Interviewer: The target is a putative pyridoxamine 5'-phosphate oxidase domain protein from Sphaerotilaceae.

Target sequence: MPRLPTDWTAHLESGVSHRLGGSHADGQPEICRGLAAQALPDGRVEVLLAANVADRLLDAVRENGRIAYVAAQPGSHRTLHVKGLDAEVFATTPAHGQLFERCRERFIARVEPYGFSRASIMAIWYDLDVHCLTGIRFTPCGAWDQTPGPGAGQAVELLR

Starting minibinder: SKEMVEMQMKIAFDMGLDNEEKLKKAVKEVGKKYSDEDLDEAAQYVYDSLTEFEKKSKKVKRKMEVLKEAIEEIKEEK

This is the structural model for those sequences.
């Protein structure tokens, strides 16, 4: 099963912003903020999101299994783009709640140097009902390094 | 610096997709110390960082308008 290289799996949990994209049959884009991500031992990627703002994206995933995922690290601009064609919606577990908390804390640590206080970050971006977490799980079928600069768009070789 | 304000605006934009009032609050929290030119260039940086797919989204188009509105409010407060 194709897998991201280890340095890119570490990137997912390193305090990055998360963004998910999908589309319905009519081509209308659906964009949703993700909250956390991890790579599973079998190489699948999980991304957590708030169900209350994701309904249209979740419907698109259920229709066609297509997903785009972008993880961008504040400060470095280091950016991973991953695509999947077998995406499925799944119900989260308490362990996913712990993953969310770890990812949130790492993100806070990365953005505070840019002048965002913890109180503001929590009030602005994490005013969430964690009982509304849901997940999208997929096998990577393509990945690209989208870090701004001369190498932007370079394919990331998936491991076998 | 130019890279600093670009990153600050990108963070605010990426994380503020869900709530327009919160997006404006984030932009104003970090943007007040910058010149009008630096703020406008940072907004352009954020727009240029979007994929063509994202640029077609009504949600993303509206959030870019909100970012620019917040910048204009900063300019008016000077």
């Amino acid at each position: 099963m194709p897998r991201l290289p280890t340095d890119w799996t570490a990137h997912l949990e390193s305090g990055v912003s998360h963004r998910l994209g999908g589309s319905h049959a009519d081509g209308q884009p659906e964009i949703c903020r993700g909250l956390a991500a991890q790579a599973l031992p079998d190489g699948r990627v999980e991304v957590l999101l708030a169900a209350n703002v994701a309904d249209r994206l979740l419907d698109a995933v259920r229709e066609n299994g297509r997903i785009a995922y972008v993880a961008a690290q504040p400060g470095s601009h280091r950016t991973l783009h991953v695509k999947g064609l077998d995406a499925e919606v799944f119900a989260t577990t308490p362990a996913h709640g712990q993953l969310f908390e770890r990812c949130r804390e790492r993100f806070i640590a990365r953005v505070e140097p840019y002048g965002f206080s913890r109180a503001s970050i929590m009030a602005i971006w994490y005013d969430l009902d964690v009982h509304c977490l849901t997940g999208i799980r997929f096998t990577p079928c393509g990945a690209w390094d989208q870090t701004p600069g001369p190498g932007a768009g370079q394919a990331v070789e998936l491991l076998r | 610096s130019k890279e600093m304000v670009e990153m600050q605006m990108k963070i605010a934009f990426d994380m503020g997709l869900d709530n327009e009032e919160k997006l404006k609050k984030a932009v104003k929290e970090v943007g007040k110390k910058y010149s009008d030119e630096d703020l406008d260039e940072a907004a352009q940086y954020v727009y240029d960082s979007l994929t063509e797919f994202e640029k077609k989204s009504k949600k993303v188009k509206r959030k870019m308008e909100v970012l620019k509105e917040a910048i204009e409010e900063i300019k008016e407060e000077k």

What is the site like?

Designer: The target offers strands bearing Arg19, Ile31, Arg33 and His77, beside helices and loops bearing Pro74, Phe107, Tyr114, Phe116 and Trp125. All structures and outcomes here come from computed predictions, not measurements.

Interviewer: In the first step, does M7I+I11Y make a better binder?

Designer: No, a poorer one is predicted. In the binder's first helix, Ile7 loses methionine's contacts with target Pro74 and Gly75. Tyr11 hydrogen-bonds to the target backbone but gives up Val111 and Tyr114. Lost packing may outweigh the new bond.

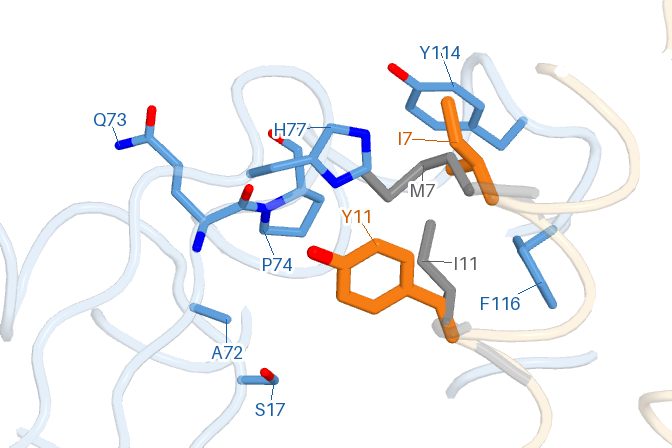
I11Y and M7I near target Pro74, His77 and Tyr114, with old side chains gray, new ones orange and target residues blue. The close-ups each come from a single predicted structure, whose polar contacts are dashed; the description keeps to bonds found in a majority of the models.

Interviewer: Is M4R+M15L neutral?

Designer: No, it is predicted to help, and becomes the working design. Arg4 keeps its contact with target Tyr114 and adds a hydrogen bond to the Pro113 backbone. Leu15 still lies against target Phe107 and Trp125, though it leaves Arg33. Either replacement could be responsible.

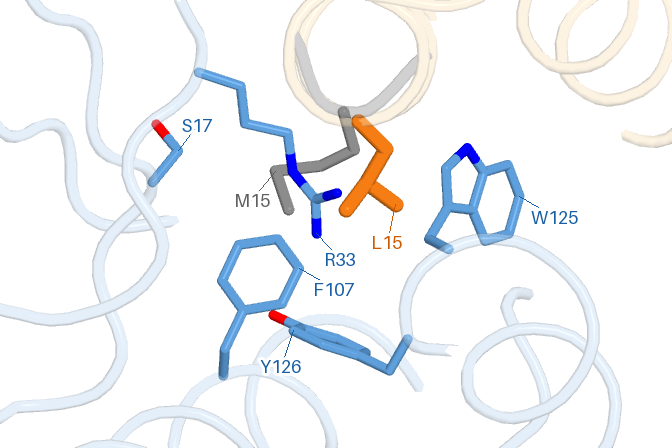
M15L near target Arg33, Phe107 and Trp125.

Interviewer: Should I expect R4E+L15M to boost binding?

Designer: No, expect a large decline. Glu4 loses the backbone bond and only grazes target Tyr114. Since Met15 restores the starting residue, I suspect the glutamate, which cannot donate that bond.

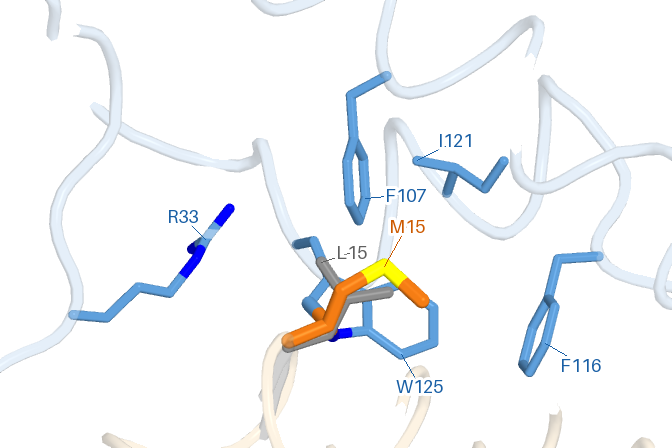
L15M near target Phe107, Phe116 and Trp125.

Interviewer: Would D18Y+K59R bind weaker or stronger?

Designer: Much weaker, in the prediction. Both positions keep their bonds to the target backbone, and Tyr18, in a binder loop, adds packing against target Cys32 and Arg33. Minor contacts vanish elsewhere, hardly explaining such a drop.

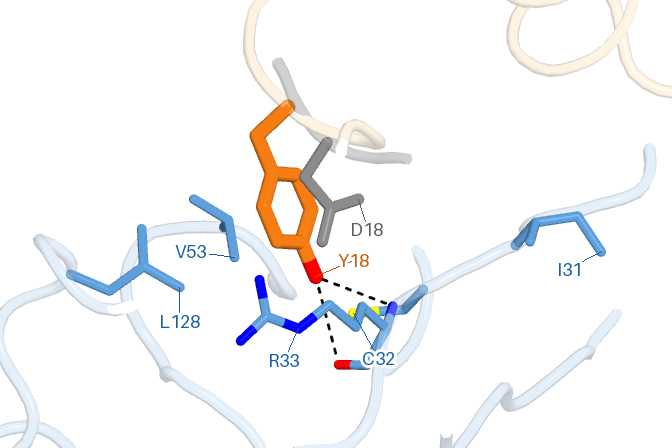
D18Y near target Cys32, Arg33 and Val53.

Interviewer: Does F53Q give a better binder?

Designer: Yes, it is predicted to, and we keep it. In the binder's fourth helix, glutamine trades some of the ring's packing for a hydrogen bond to the backbone of target Gly22. This strand seems to suit a polar partner.

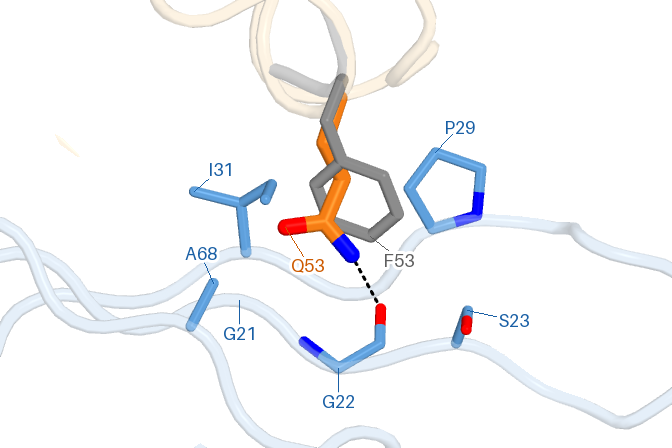
F53Q near target Gly21, Gly22 and Ile31.

Interviewer: Is K10L+L15E+K63M a neutral change?

Designer: No, it is modelled as beneficial, and all three carry forward. Leu10 removes a positive charge near target Arg19 and rests against His77. Glu15 forms a salt bridge with target Arg33 while still meeting Phe107 and Trp125. Position 63 has no lasting contact either way. Better charge matching is plausible, but no replacement is isolated.

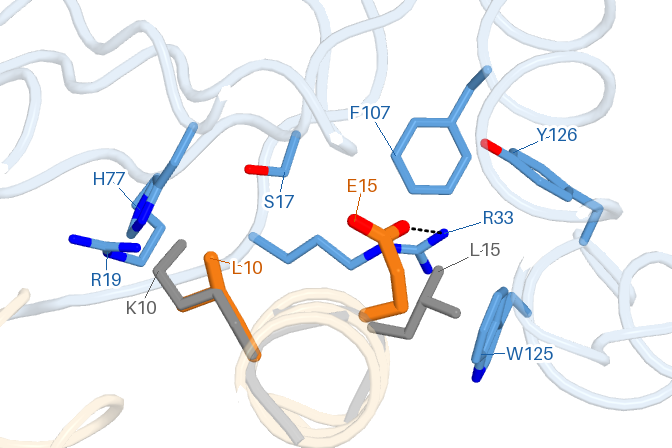
L15E and K10L near target Arg19, Arg33 and His77.

Interviewer: Should K22Q boost binding?

Designer: No, expect about the same, so Lys22 stays in the binder's second helix. Both side chains touch target Ile124 and bond to its backbone, suggesting the charge is dispensable.

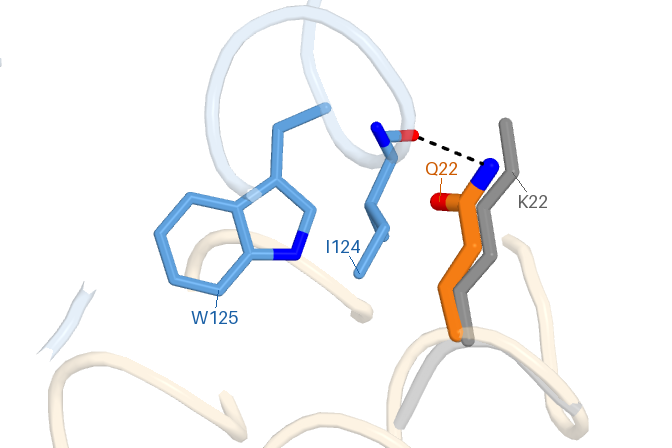
K22Q near target Ile124 and Trp125.

Interviewer: Is D18W+L50W weaker or stronger?

Designer: Far weaker, by the prediction. Trp18 lies against target Arg33 but loses the bond to its backbone, along with Cys32 and Val53. Trp50 gains contact with target Arg19 and Ile31. These binder loops may not accommodate such bulk.

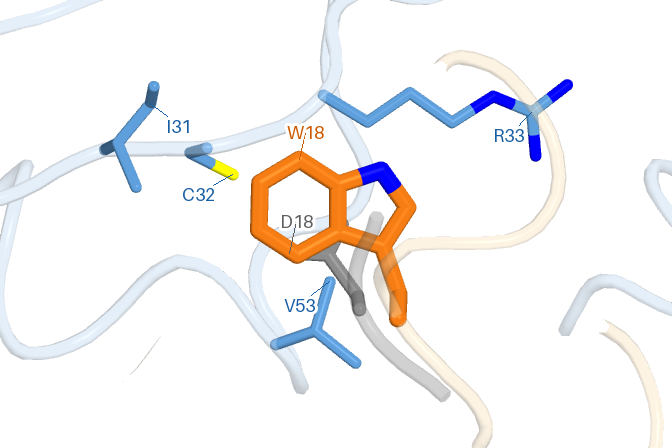
D18W near target Cys32, Arg33 and Val53.

Interviewer: Is the Y45L version better?

Designer: No, it is predicted to be much poorer. Tyr45, in the binder's third helix, both packs against and hydrogen-bonds to target His77. Leucine, shorter and without a hydroxyl, does neither, which probably explains the loss.

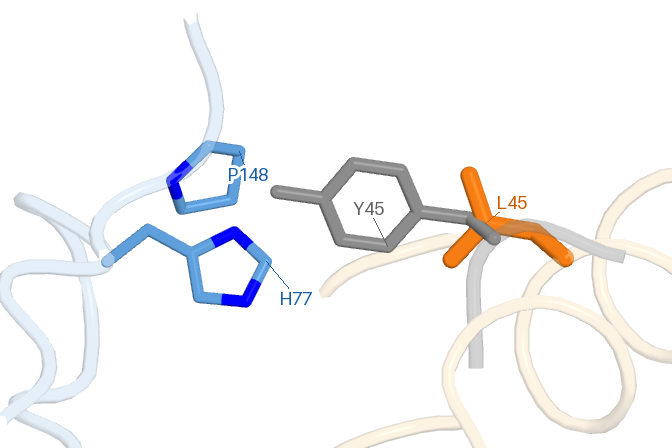
Y45L near target His77 and Pro148.

Interviewer: Is R4N+M7L+D18L neutral?

Designer: No, it is computed to be very detrimental, with no reliable placement on the target. The original residues reached target Pro113, His77 and Arg33, among others, but I cannot say which replacement matters.

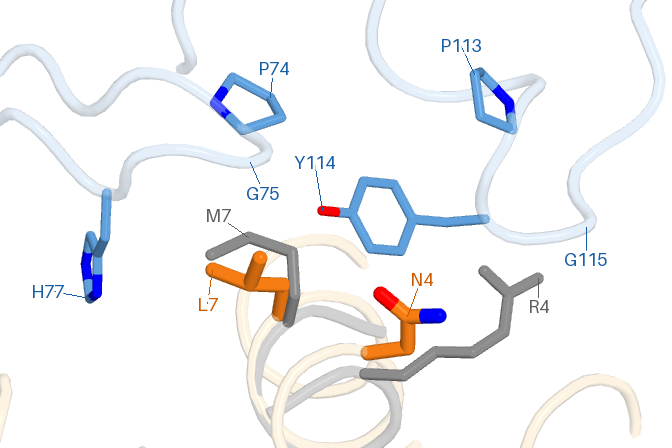
M7L and R4N, overlaid on the earlier design's pose, near target Pro74, Pro113 and Tyr114.

Interviewer: Should I expect a boost from L10N+S57T?

Designer: No, expect little change; the working design stands. Asn10 adds a hydrogen bond to target His77, and Thr57 extends its loop contact from Pro29 to Glu30 and Ile31. Binder Gln53 loses its backbone bond, perhaps cancelling those gains.

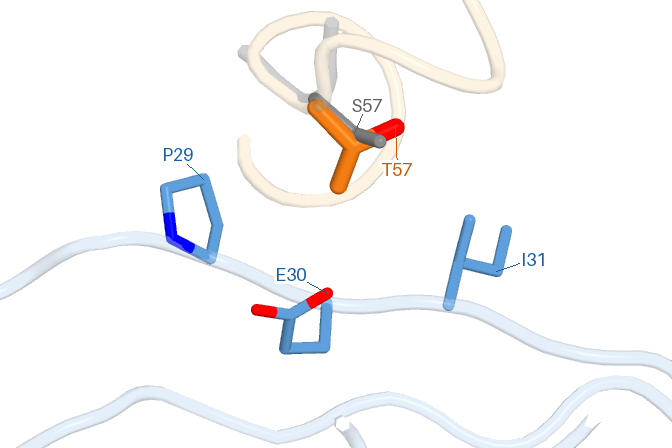
S57T near target Pro29, Glu30 and Ile31.

Interviewer: Would E15V+K56T+V60A be weaker or stronger?

Designer: Probably neither; the prediction is roughly level, so we leave these out. Val15 gives up the salt bridge, but its backbone bonds to target Arg33 and its side chain reaches Ile124. Position 56 still just brushes target Pro29, and Ala60 keeps Ile31.

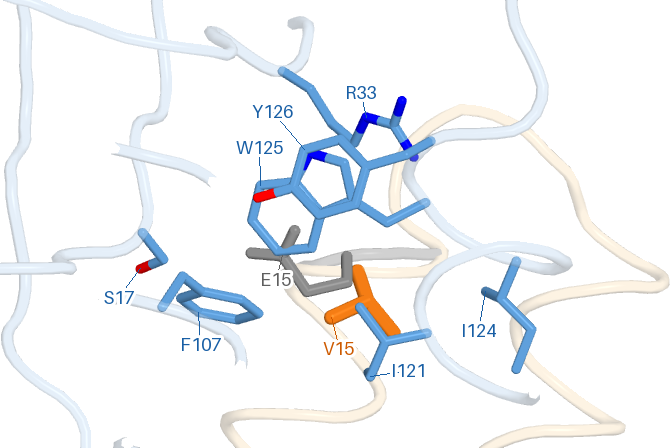
E15V near target Arg33, Phe107 and Trp125.

Interviewer: Is E15A a better binder?

Designer: No, they are predicted to be on par, and Glu15 stays. Alanine touches only target Trp125, while neighbouring binder contacts rearrange. The salt bridge therefore looks unnecessary, which cautions against crediting it for the earlier gain.

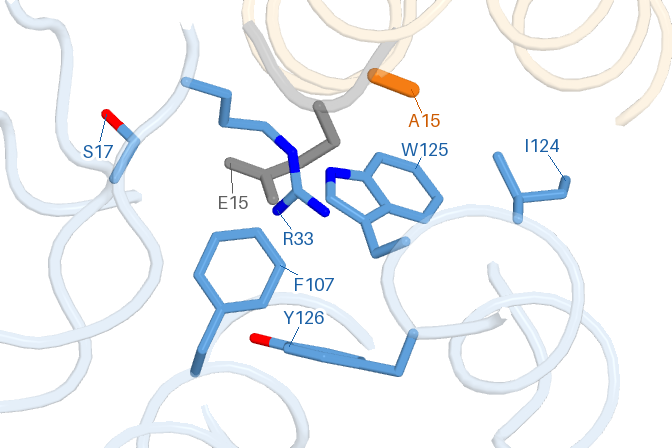
E15A near target Arg33, Phe107 and Trp125.

Interviewer: Is I11F+E54T+K59Q neutral?

Designer: No, it is predicted to do great harm, and the binder finds no convincing position. It alters the residue nestled among target Pro74, Val111 and nearby aromatics, the salt bridge to Arg19, and the partner of the Ile31 backbone. Any could contribute.

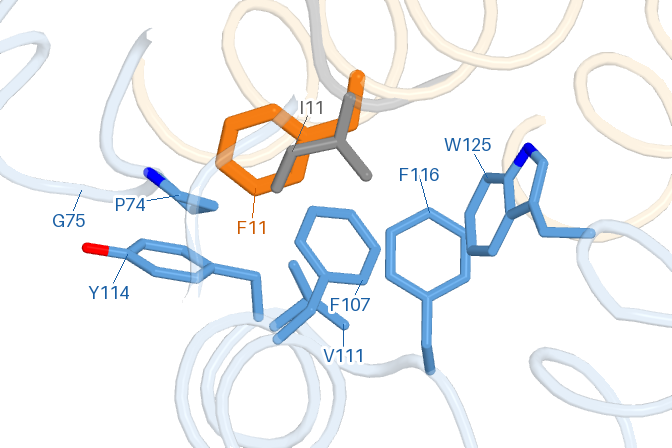
I11F near target Val111, Tyr114, Phe116 and Trp125.

Interviewer: Should E54K boost binding?

Designer: No, expect a steep decline, again without a dependable pose. Glu54, in the binder's fourth helix, pairs with target Arg19 and touches Ile31. Lysine probably turns that attraction into repulsion.

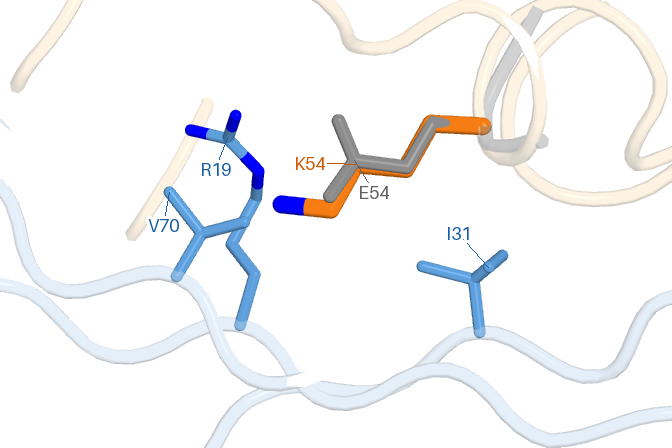
E54K, overlaid on the earlier design's pose, near target Arg19 and Ile31.

Interviewer: Would I11V+D18Q+E54I bind weaker or stronger?

Designer: Far weaker is the prediction. The smaller Val11 loses target Pro74, Tyr114 and Trp125. Gln18 shifts its backbone bond from target Arg33 to Ile31, and Ile54 cannot pair with Arg19. Thinner packing and the missing charge may both count.

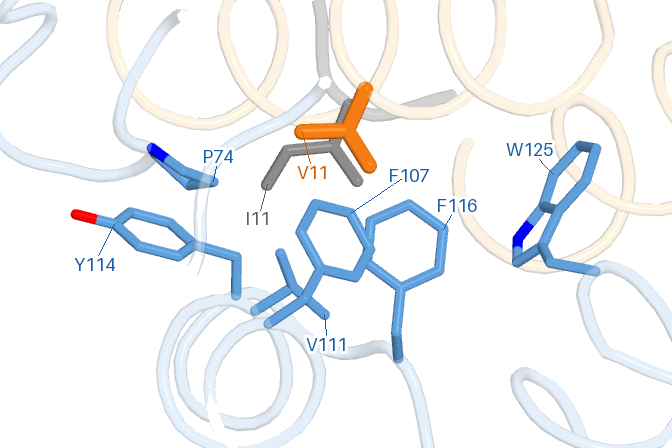
I11V near target Pro74, Val111 and Phe116.

Interviewer: Does M7E make a better binder?

Designer: No, it is modelled as poorer, despite new hydrogen bonds to target His77 and the Gly75 backbone. Burying a charge beside target Pro74 and Tyr114 may cost more than they repay, and some contacts elsewhere fade.

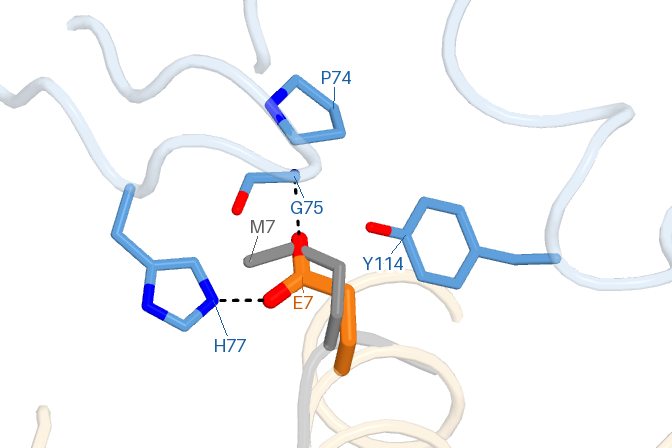
M7E near target Pro74, Gly75, His77 and Tyr114.

Interviewer: Which design comes out best overall?

Designer: The one carrying M4R+K10L+M15E+F53Q+K63M. It is predicted to bind far better than the start, with a confidently modelled interface.

Final sequence: SKERVEMQMLIAFDEGLDNEEKLKKAVKEVGKKYSDEDLDEAAQYVYDSLTEQEKKSKKVKRMMEVLKEAIEEIKEEK

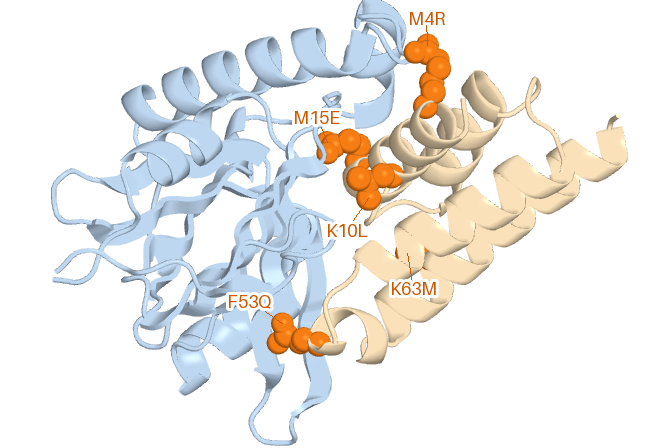
The final complex, with the target pale blue, the binder pale orange and side chains that differ from the start as orange spheres.

Interviewer: What does this target want from a binder?

Designer: The predictions favor an acidic binder residue at 54 facing target Arg19, Tyr45 against target His77, and Gln53 bonding to the target strand at Gly22. They favor Met7 and Ile11 on the hydrophobic patch around target Pro74 and Tyr114, with Arg4 reaching the Pro113 backbone and Asp18 the Arg33 backbone. The evidence for binder positions 4, 11 and 18 comes only from combined replacements.

Binder positions 15 and 22 look tolerant, and position 10 appears to accept either leucine or asparagine. The predictions argue against a positive charge at 54, a negative one at 7, leucine at 45 and, less certainly, large rings at 11 or 18. Extra hydrogen bonds alone do not ensure a predicted gain.